# Side-chain swaps in an antibody against a Phycisphaerales DNA-binding protein

The target is a DNA-binding protein from Phycisphaerales, or possibly one domain of it. The site is mostly helical, with a short glycine-methionine-serine loop, and it mixes aromatic and aliphatic side chains with polar and charged ones. The binder is an antibody Fv. All structures and outcomes here come from computation, not from measurement.

Target sequence: MSSTSLGGPIPAESFARQVAEQALAEFLRRGVISPEFLDTSSAATYLGMSRQWLEIARHKGEGPPYTKLSDAKGGAVRYRRSDLDAFMAERRVGGARR

Starting Fv: VH: QVQLVESGGGLVQPGGSLRLSCAASGLPISELVLNWVRQAPGKGLEWVSVIVLGGYTFYADSVKGRFTISRHNSKNTLYLEMNSLRPEDTAVYYCARSDSDKGAGMDVWGQGTTVTVSS VL: DIQLTQSPSSLSASVGDRVTITCQASQDIYKFLNWYQQKPGKAPKLLIYDASTLHTGVPSRFSASGSGTDFTFTISSLQPEDIATYYCQHLFKFPGDGYTFGGGTKVEIK

Predicted complex (target, then binder):
Amino acid sequence: MSSTSLGGPIPAESFARQVAEQALAEFLRRGVISPEFLDTSSAATYLGMSRQWLEIARHKGEGPPYTKLSDAKGGAVRYRRSDLDAFMAERRVGGARR
Amino acid sequence: QVQLVESGGGLVQPGGSLRLSCAASGLPISELVLNWVRQAPGKGLEWVSVIVLGGYTFYADSVKGRFTISRHNSKNTLYLEMNSLRPEDTAVYYCARSDSDKGAGMDVWGQGTTVTVSS
Amino acid sequence: DIQLTQSPSSLSASVGDRVTITCQASQDIYKFLNWYQQKPGKAPKLLIYDASTLHTGVPSRFSASGSGTDFTFTISSLQPEDIATYYCQHLFKFPGDGYTFGGGTKVEIK
């Protein structure tokens, strides 16, 4: 099957994802605490890297995905723990033997 | 406040095995990023291994496949299982805590434990 | 792999002298470099992180600078208690590529 429809409207999946991302950002902005989401310092600790390393990776468009809590430049971000795990799994070298 | 104490070093023959321990106190080991760093007699520091919060582990090329880092949360203890030991593995072995807010710098160190691999 | 080359490998200086140690990285590591002091028979001690930030409790005679590939560590006025080996360490690569220490610089009093 070819990719999504040629020249057609935006797929419903893309629209649904955009709506879900906005809802998540609003949920987190209200200050609801969840162990699944980490700030930059906690995410860096989780990865074993410095906080500055992760900040620079974000600026360069590298590193794990994140959620902005506002549209403002330099606004707070959150990292989903499962995305940190996926990032680590892809980059793991010489991990534990199965 | 965080303190680290290594033990389990000793004399072992080439090809042998040894397990080092690093007892942590002051904080739960599950909250610590912990490294093994070694220093051969009269030589510099060599990073060996790290375990991070998600349980992911990383190793220097010189020890991959022979050494295994692990932790036991209820014992608050870090381990380094060393197999297929070679004379060049002779060193003082330190455990050290990295802090992401201090450049991932190792700001807490144990006193070290000595491993000698010799016939 | 990223290599760190420290210079000099050793030096002798008088109390009160300015001491300068360099660390050169084989590729750009931005500011992801730390400095350690190791006194004889002791574990290393973190002095400086992120290329230039002094760790808490470290005397102000210690300083460092640099970014990219060239880094400098300075003791502005050498004291007898500063006899030690000094190491740089990069934190640029993800842990899987290893955290690499430089070869060390042994500092002695004349």
């Amino acid at each position: 099957m070819s990719s999504t429809s040629l020249g057609g409207p935006i797929p419903a999946e893309s629209f649904a994802r955009q709506v879900a991302e906005q809802a998540l950002a609003e949920f987190l902005r209200r200050g609801v605490i969840s162990p699944e989401f980490l700030d930059t310092s906690s995410a860096a600790t989780y990865l074993g890297m410095s906080r500055q390393w992760l900040e620079i990776a974000r600026h360069k468009g590298e590193g794990p995905p994140y959620t902005k809590l506002s549209d403002a430049k330099g606004g707070a971000v959150r990292y989903r723990r499962s995305d940190l795990d996926a990032f680590m799994a892809e980059r793991r070298v010489g991990g534990a033997r199965r | 406040q965080v303190q680290l104490v290594e033990s389990g070093g000793g004399l072992v023959q080439p090809g042998g095995s040894l397990r080092l321990s690093c007892a942590a106190s002051g904080l739960p080991i599950s909250e610590l990023v912990l490294n093994w760093v070694r220093q051969a007699p009269g030589k510099g520091l060599e990073w060996v291994s790290v375990i991070v919060l998600g349980g992911y582990t990383f190793y220097a090329d010189s020890v991959k496949g022979r050494f295994t880092i692990s932790r036991h949360n209820s014992k608050n203890t870090l381990y380094l299982e060393m197999n297929s030991l070679r004379p060049e593995d002779t060193a003082v072995y330190y455990c050290a805590r990295s802090d992401s807010d201090k450049g991932a710098g190792m700001d807490v160190w144990g006193q070290g434990t000595t491993v000698t691999v010799s016939s | 792999d990223i290599q760190l080359t420290q210079s000099p490998s050793s030096l002798s200086a008088s109390v009160g002298d300015r001491v300068t140690i360099t660390c050169q990285a084989s590729q750009d590591i931005y500011k992801f470099l730390n400095w350690y002091q190791q006194k004889p028979g002791k574990a290393p001690k973190l002095l400086i992180y992120d290329a230039s930030t002094l760790h808490t409790g470290v005397p102000s005679r210690f300083s460092a600078s640099g970014s990219g590939t060239d880094f400098t560590f300075t003791i502005s006025s050498l004291q007898p208690e500063d006899i030690a080996t000094y190491y740089c360490q990069h934190l640029f690569k993800f842990p899987g590529d290893g955290y690499t220490f430089g070869g060390g610089t042994k500092v002695e009093i004349k």

Heavy- and light-chain residues carry the prefixes H: and L:, while target residues have none. Numbering runs sequentially along each chain, without an antibody numbering scheme. Each mutant is made from and compared with the working design, the best so far, which is initially the starting Fv.

## H:Tyr56Asn and L:Phe94Met

These swaps make predicted affinity much lower. In CDR-H2, H:Tyr56 hydrogen-bonds to Asp85 and lies against Met88; in CDR-L3, L:Phe94 contacts Met49, Trp53, Phe87, Met88 and Arg91. The mutant has no reliable bound model. Removing both rings plausibly costs nonpolar packing, but their shares cannot be separated.

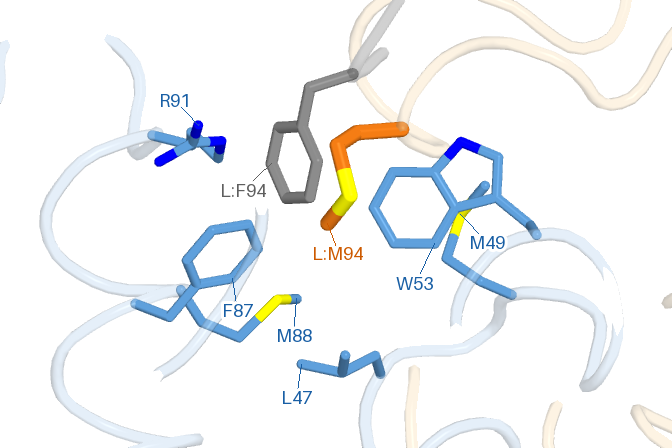
L:Phe94Met near Met49, Trp53, Phe87, Met88 and Arg91, with the old side chain gray, the new one orange and target residues blue. The close-ups each come from a single predicted structure, whose polar contacts are dashed; the text follows the consensus of the predictions, so the two can differ.

## H:Gly103His

Predicted affinity is far lower with histidine here. H:Gly103, in CDR-H3, only grazes Ser50, so lost contacts hardly explain why the complex becomes uncertain. The loop may lack room for a side chain, or need a backbone shape that glycine adopts most easily.

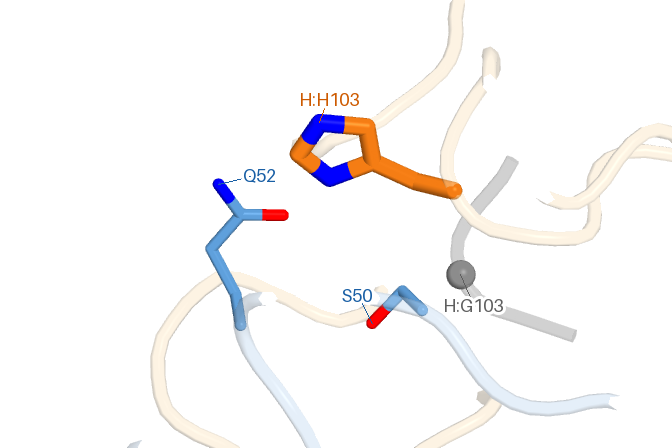
H:Gly103His beside Ser50 and Gln52.

## H:Ala104Gly and L:Leu91Ala

This pair gives lower predicted affinity. H:Ala104 in CDR-H3 rests on Met49 and Ser50, while L:Leu91 in CDR-L3 brushes Met49 and Trp53. Trimming both may leave Met49 poorly covered, although the mutant's placement is too uncertain to confirm this.

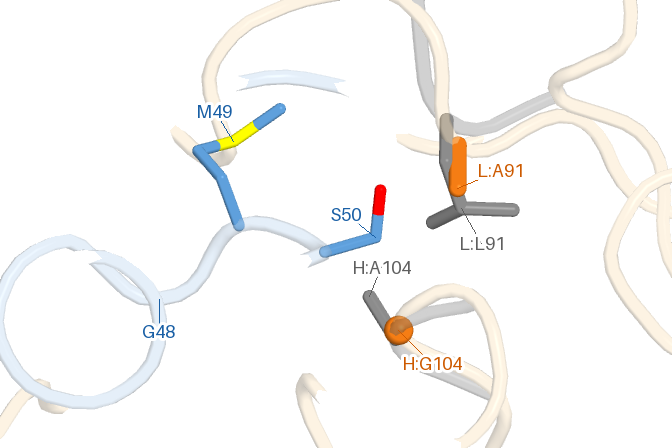
H:Ala104Gly and L:Leu91Ala with Gly48, Met49 and Ser50.

## H:Ser100Asn and L:Asp50His

The mutant's predicted affinity is much lower. H:Ser100 in CDR-H3 nestles against Ala44, Thr45 and Ser50, hydrogen-bonds to Thr45 and makes a backbone-to-backbone hydrogen bond with Arg51. L:Asp50 in CDR-L2 leans on Gln52. Either larger replacement could crowd its neighbors, and no dependable model emerges to distinguish them.

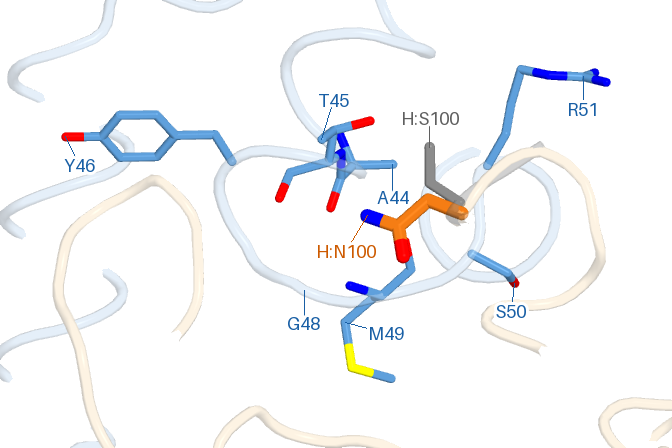
H:Ser100Asn, overlaid on the earlier design's pose, among Ala44, Thr45, Ser50 and Arg51.

## H:Leu53Val

With valine at this CDR-H2 position, predicted affinity is higher. It contacts Thr45 and Tyr46 as leucine does, and neighboring H:Gly54 gains a backbone-to-backbone hydrogen bond with Tyr46. The shorter side chain may let the loop settle into a better position. This mutant becomes the working design.

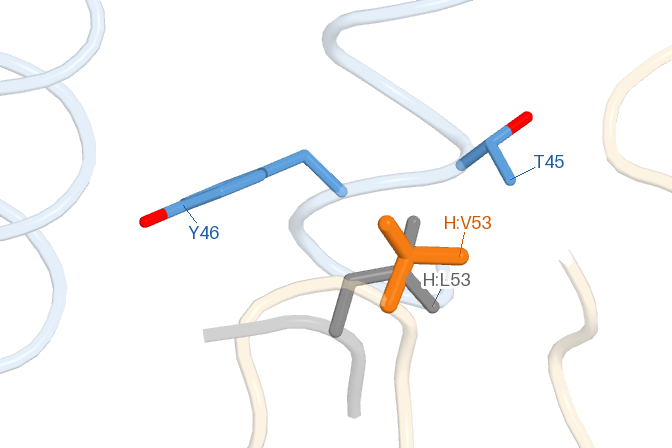
H:Leu53Val against Thr45 and Tyr46.

## H:Tyr56Ser and H:Gly103Glu

Together these swaps leave predicted affinity far lower, with no trustworthy binding arrangement. Serine keeps a hydroxyl but lacks the reach and ring that H:Tyr56 uses on Asp85 and Met88. Glutamate adds bulk and charge near Ser50, where histidine is already unfavorable. Either could account for the loss.

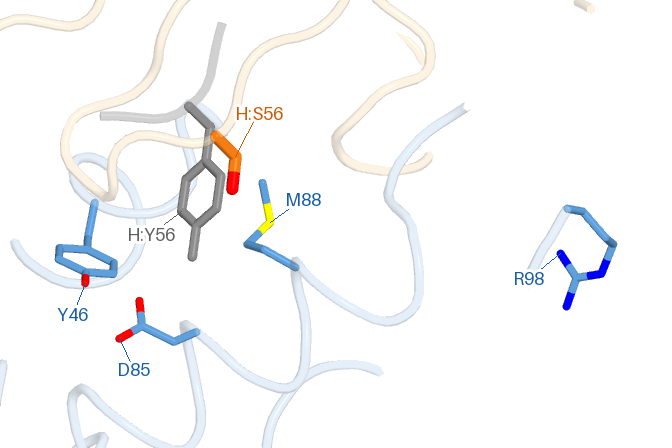
H:Tyr56Ser with Tyr46, Asp85 and Met88.

## H:Ser100Gly

Predicted affinity is much lower after this single swap. In the working design, serine hydrogen-bonds to Thr45 and the backbones of Ser41 and Arg51, and fits against Ala44, Thr45 and Ser50. The mutant cannot be placed with confidence. Glycine removes both hydroxyl and beta carbon and loosens the backbone, so several causes are possible.

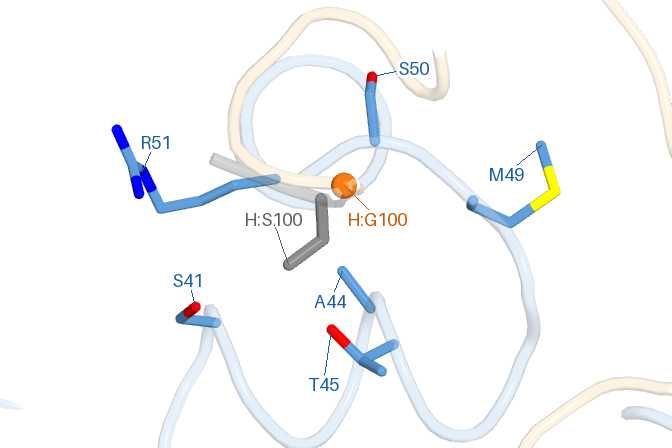
H:Ser100Gly among Ser41, Ala44, Thr45, Ser50 and Arg51.

## H:Val52Leu and H:Gly103Lys

This combination has far lower predicted affinity and an unresolved binding mode. H:Val52 in CDR-H2 sits against Leu47 and Gly48, where leucine may be too long. Because lysine also replaces the sensitive H:Gly103 beside Ser50, the result says little about leucine alone.

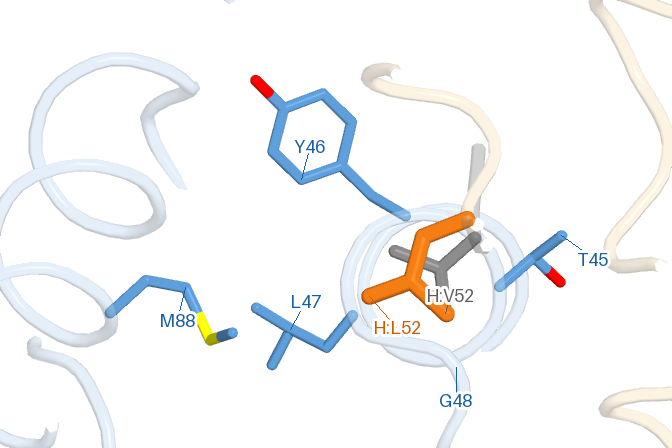
H:Val52Leu, overlaid on the earlier design's pose, near Tyr46, Leu47 and Gly48.

## H:Val53Trp

Predicted affinity is about the same. Tryptophan keeps valine's contacts with Thr45 and Tyr46 and extends to Leu38 and Ser42. There is evidently room for a large ring, so small size alone cannot explain valine's advantage over leucine. The added surface brings no clear gain, and valine stays.

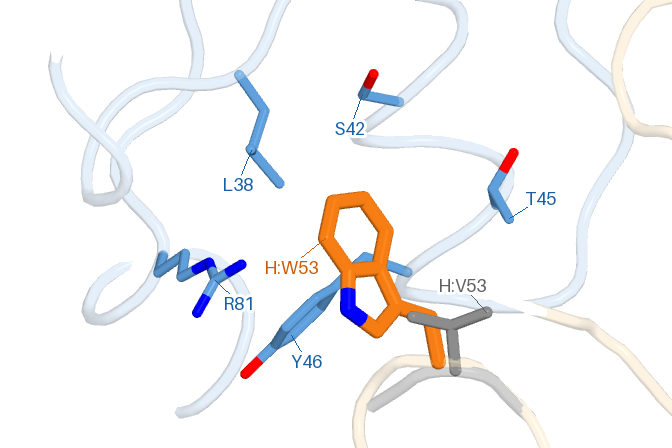
H:Val53Trp with Leu38, Ser42, Thr45 and Tyr46.

## H:Gly103Leu

Leucine makes predicted affinity much lower, again without a credible bound model. Aromatic, acidic, basic and aliphatic replacements beside Ser50 have all accompanied large losses, with histidine and leucine tested alone. That suggests a need for glycine's size or backbone freedom.

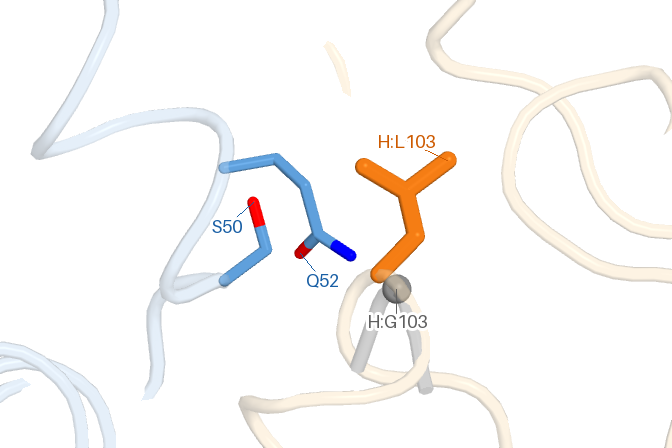
H:Gly103Leu beside Ser50 and Gln52.

## L:Asp50Ala

Predicted affinity is lower for the alanine mutant. Aspartate rests against Gln52, whereas alanine scarcely reaches it. A side chain of moderate length, perhaps also a polar one, appears to suit this glutamine.

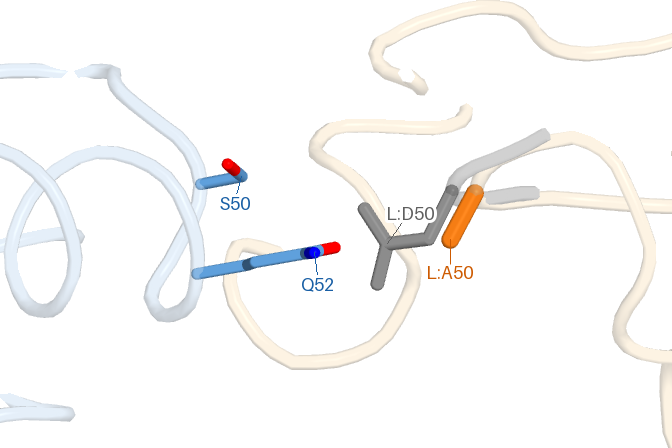
L:Asp50Ala near Ser50 and Gln52.

## H:Val52Thr and H:Ser100Ala

These swaps yield higher predicted affinity. Threonine, shaped much like valine, keeps the contacts with Leu47 and Gly48 and adds a hydrogen bond to the Tyr46 backbone. Alanine gives up serine's bonds to Ser41 and Thr45 but retains its packing and the backbone bond with Arg51. L:Phe94 also picks up contact with Met49.

Neither swap can be credited alone. Still, the serine hydroxyl is dispensable in this setting, suggesting that glycine's deficit at H:100 is the beta carbon or backbone restraint. Both swaps enter the working design.

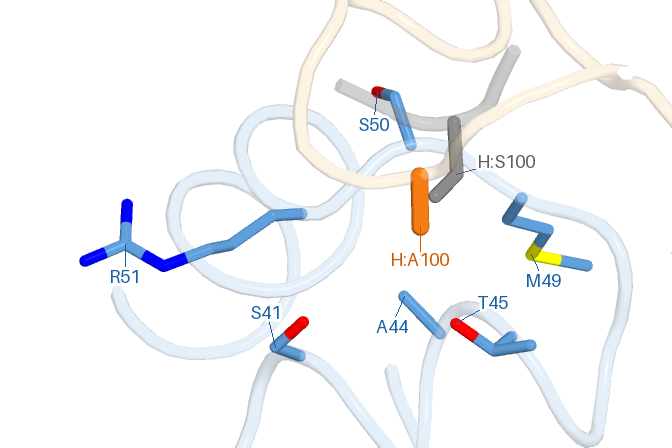
H:Ser100Ala among Ser41, Ala44, Thr45, Ser50 and Arg51.

## L:Phe32Leu and L:Leu91Lys

Predicted affinity is higher with this pair. Leucine in CDR-L1 covers Gln52, Trp53 and Ile56, as phenylalanine does. L:Lys91 lies against Met49, presumably through its hydrocarbon stem, where the former leucine has no steady contact.

Nearby, L:Tyr30 gains Ile56, L:Pro95 gains Trp53, and L:Lys93 forms a backbone hydrogen bond to Trp53, while L:Phe94 loses Met49. The light-chain loops seem to reseat around Trp53, though either swap could drive this. Both are carried forward.

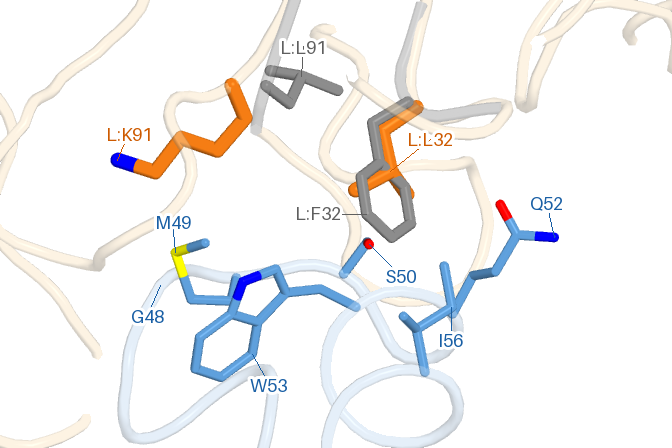
L:Phe32Leu and L:Leu91Lys with Met49, Gln52, Trp53 and Ile56.

## H:Thr52Trp and H:Asp101Glu

Here predicted affinity is far lower. Glutamate in CDR-H3 preserves aspartate's hydrogen bond to Ser41 and salt bridge with Arg51. Tryptophan still touches Leu47 and Gly48 and reaches Met88, but loses threonine's bond to Tyr46. H:Val53 also loses Thr45, H:Gly54 its bond with Tyr46, and H:Phe58 its contact with Met88. This pattern suggests that the ring displaces CDR-H2, although a cost from glutamate is not excluded.

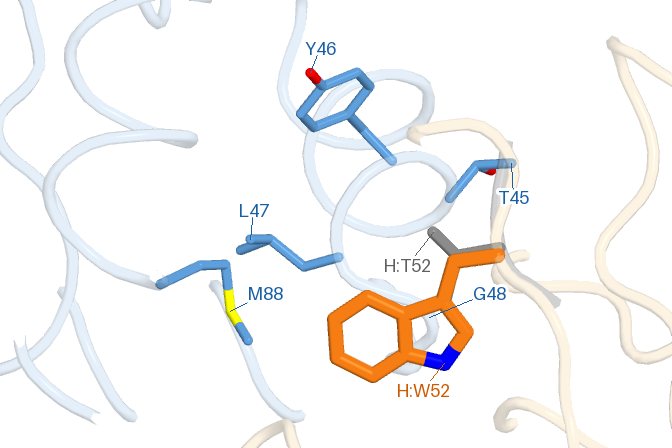
H:Thr52Trp with Thr45, Tyr46, Leu47, Gly48 and Met88.

## H:Tyr56Phe

Removing the hydroxyl leaves predicted affinity essentially unchanged. The hydrogen bond to Asp85 disappears, while the ring stays on Met88 and also meets Tyr46. Either the bond contributes little or the new packing offsets it. The working design keeps tyrosine.

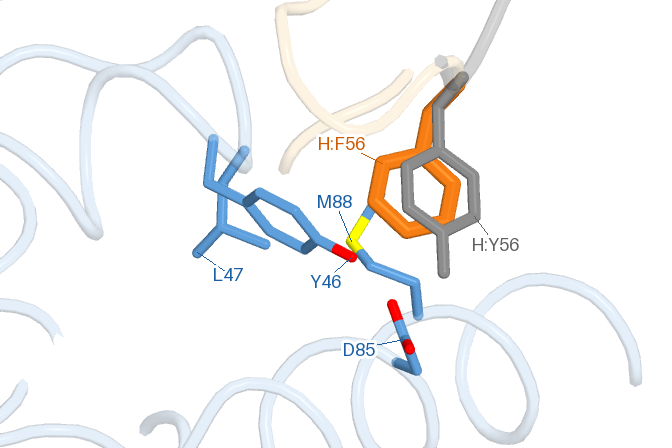
H:Tyr56Phe with Tyr46, Asp85 and Met88.

## H:Val33Ile and L:Lys31Asn

The predicted affinity of this mutant is roughly level with the working design's. Isoleucine in CDR-H1 contacts Thr45 and Gly48 just as valine does. Asparagine in CDR-L1 settles against Gln52, which lysine only skims. Both positions seem tolerant, unless opposing effects cancel, and neither swap is retained.

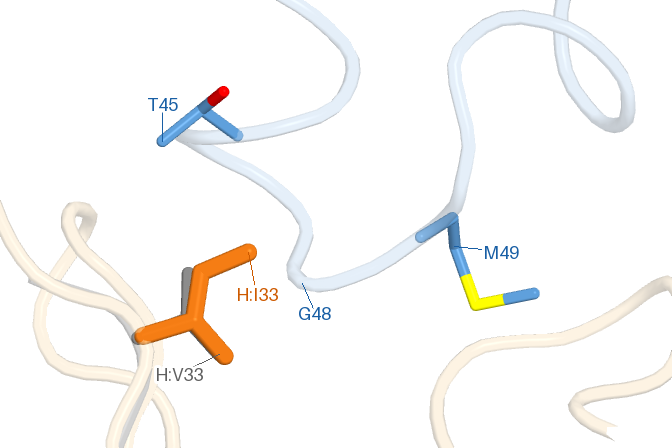
H:Val33Ile near Thr45, Gly48 and Met49, with the old binder overlaid on the new pose.

## H:Thr52Gly and L:Leu32Val

Predicted affinity is much lower with these smaller residues. Glycine loses the bond to Tyr46 and only brushes Leu47 and Gly48, and H:Val53 loses Tyr46 too. L:Val32 keeps Gln52 but falls short of Trp53 and Ile56. New contacts from H:Tyr56 to Tyr46 and L:Phe94 to Trp53 apparently cannot compensate. Both sites look underfilled, and their effects cannot be separated.

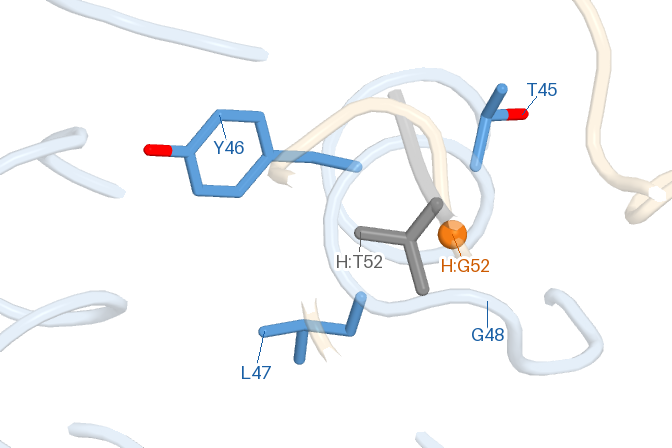
H:Thr52Gly with Thr45, Tyr46, Leu47 and Gly48.

## The resulting design

The best design carries H:Val52Thr, H:Leu53Val, H:Ser100Ala, L:Phe32Leu and L:Leu91Lys. Its predicted affinity is far higher than the starting Fv's, and its interface is modelled with confidence.

Final Fv: VH: QVQLVESGGGLVQPGGSLRLSCAASGLPISELVLNWVRQAPGKGLEWVSVITVGGYTFYADSVKGRFTISRHNSKNTLYLEMNSLRPEDTAVYYCARSDADKGAGMDVWGQGTTVTVSS VL: DIQLTQSPSSLSASVGDRVTITCQASQDIYKLLNWYQQKPGKAPKLLIYDASTLHTGVPSRFSASGSGTDFTFTISSLQPEDIATYYCQHKFKFPGDGYTFGGGTKVEIK

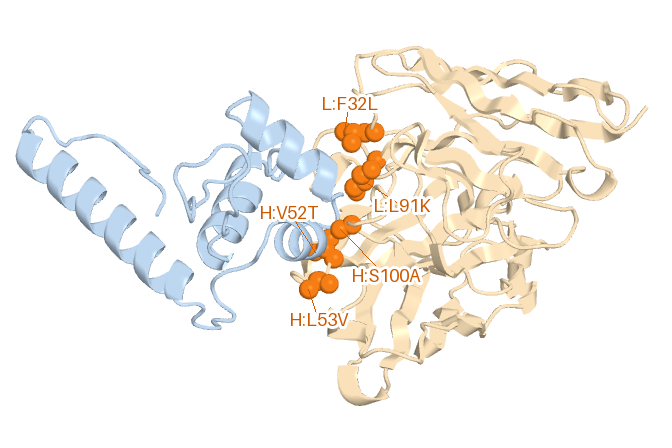
The whole final complex, with the target pale blue, the binder pale orange and side chains that differ from the start as orange spheres.

## What this target wants from a binder

Along Thr45 to Gly48, the predictions favor a close-fitting CDR-H2 that hydrogen-bonds to the Tyr46 backbone. That means a compact, branched threonine at H:52 and valine at H:53, where tryptophan does about as well. An aromatic ring at H:56, with or without a hydroxyl, joins H:Phe58 over Met88.

In CDR-H3, they favor a small side chain at H:100, against Ala44, Thr45 and Ser50, and glycine at H:103. H:Asp101 supplies an acidic partner for Arg51 throughout the retained designs.

On the light chain, the favored combination is leucine at L:32, spanning Gln52, Trp53 and Ile56, with lysine at L:91 against Met49. L:Asp50 supports Gln52, L:Phe94 meets Arg91, and L:Pro95 covers Met49, Trp53, Phe87 and Met88.

The clearest swaps to avoid are bulky side chains at H:103, glycine at H:100 and alanine at L:50. Paired swaps also argue, less directly, against glycine or tryptophan at H:52, small polar residues at H:56 and valine at L:32. Overall, the predictions favor close fit and backbone hydrogen bonds over added bulk.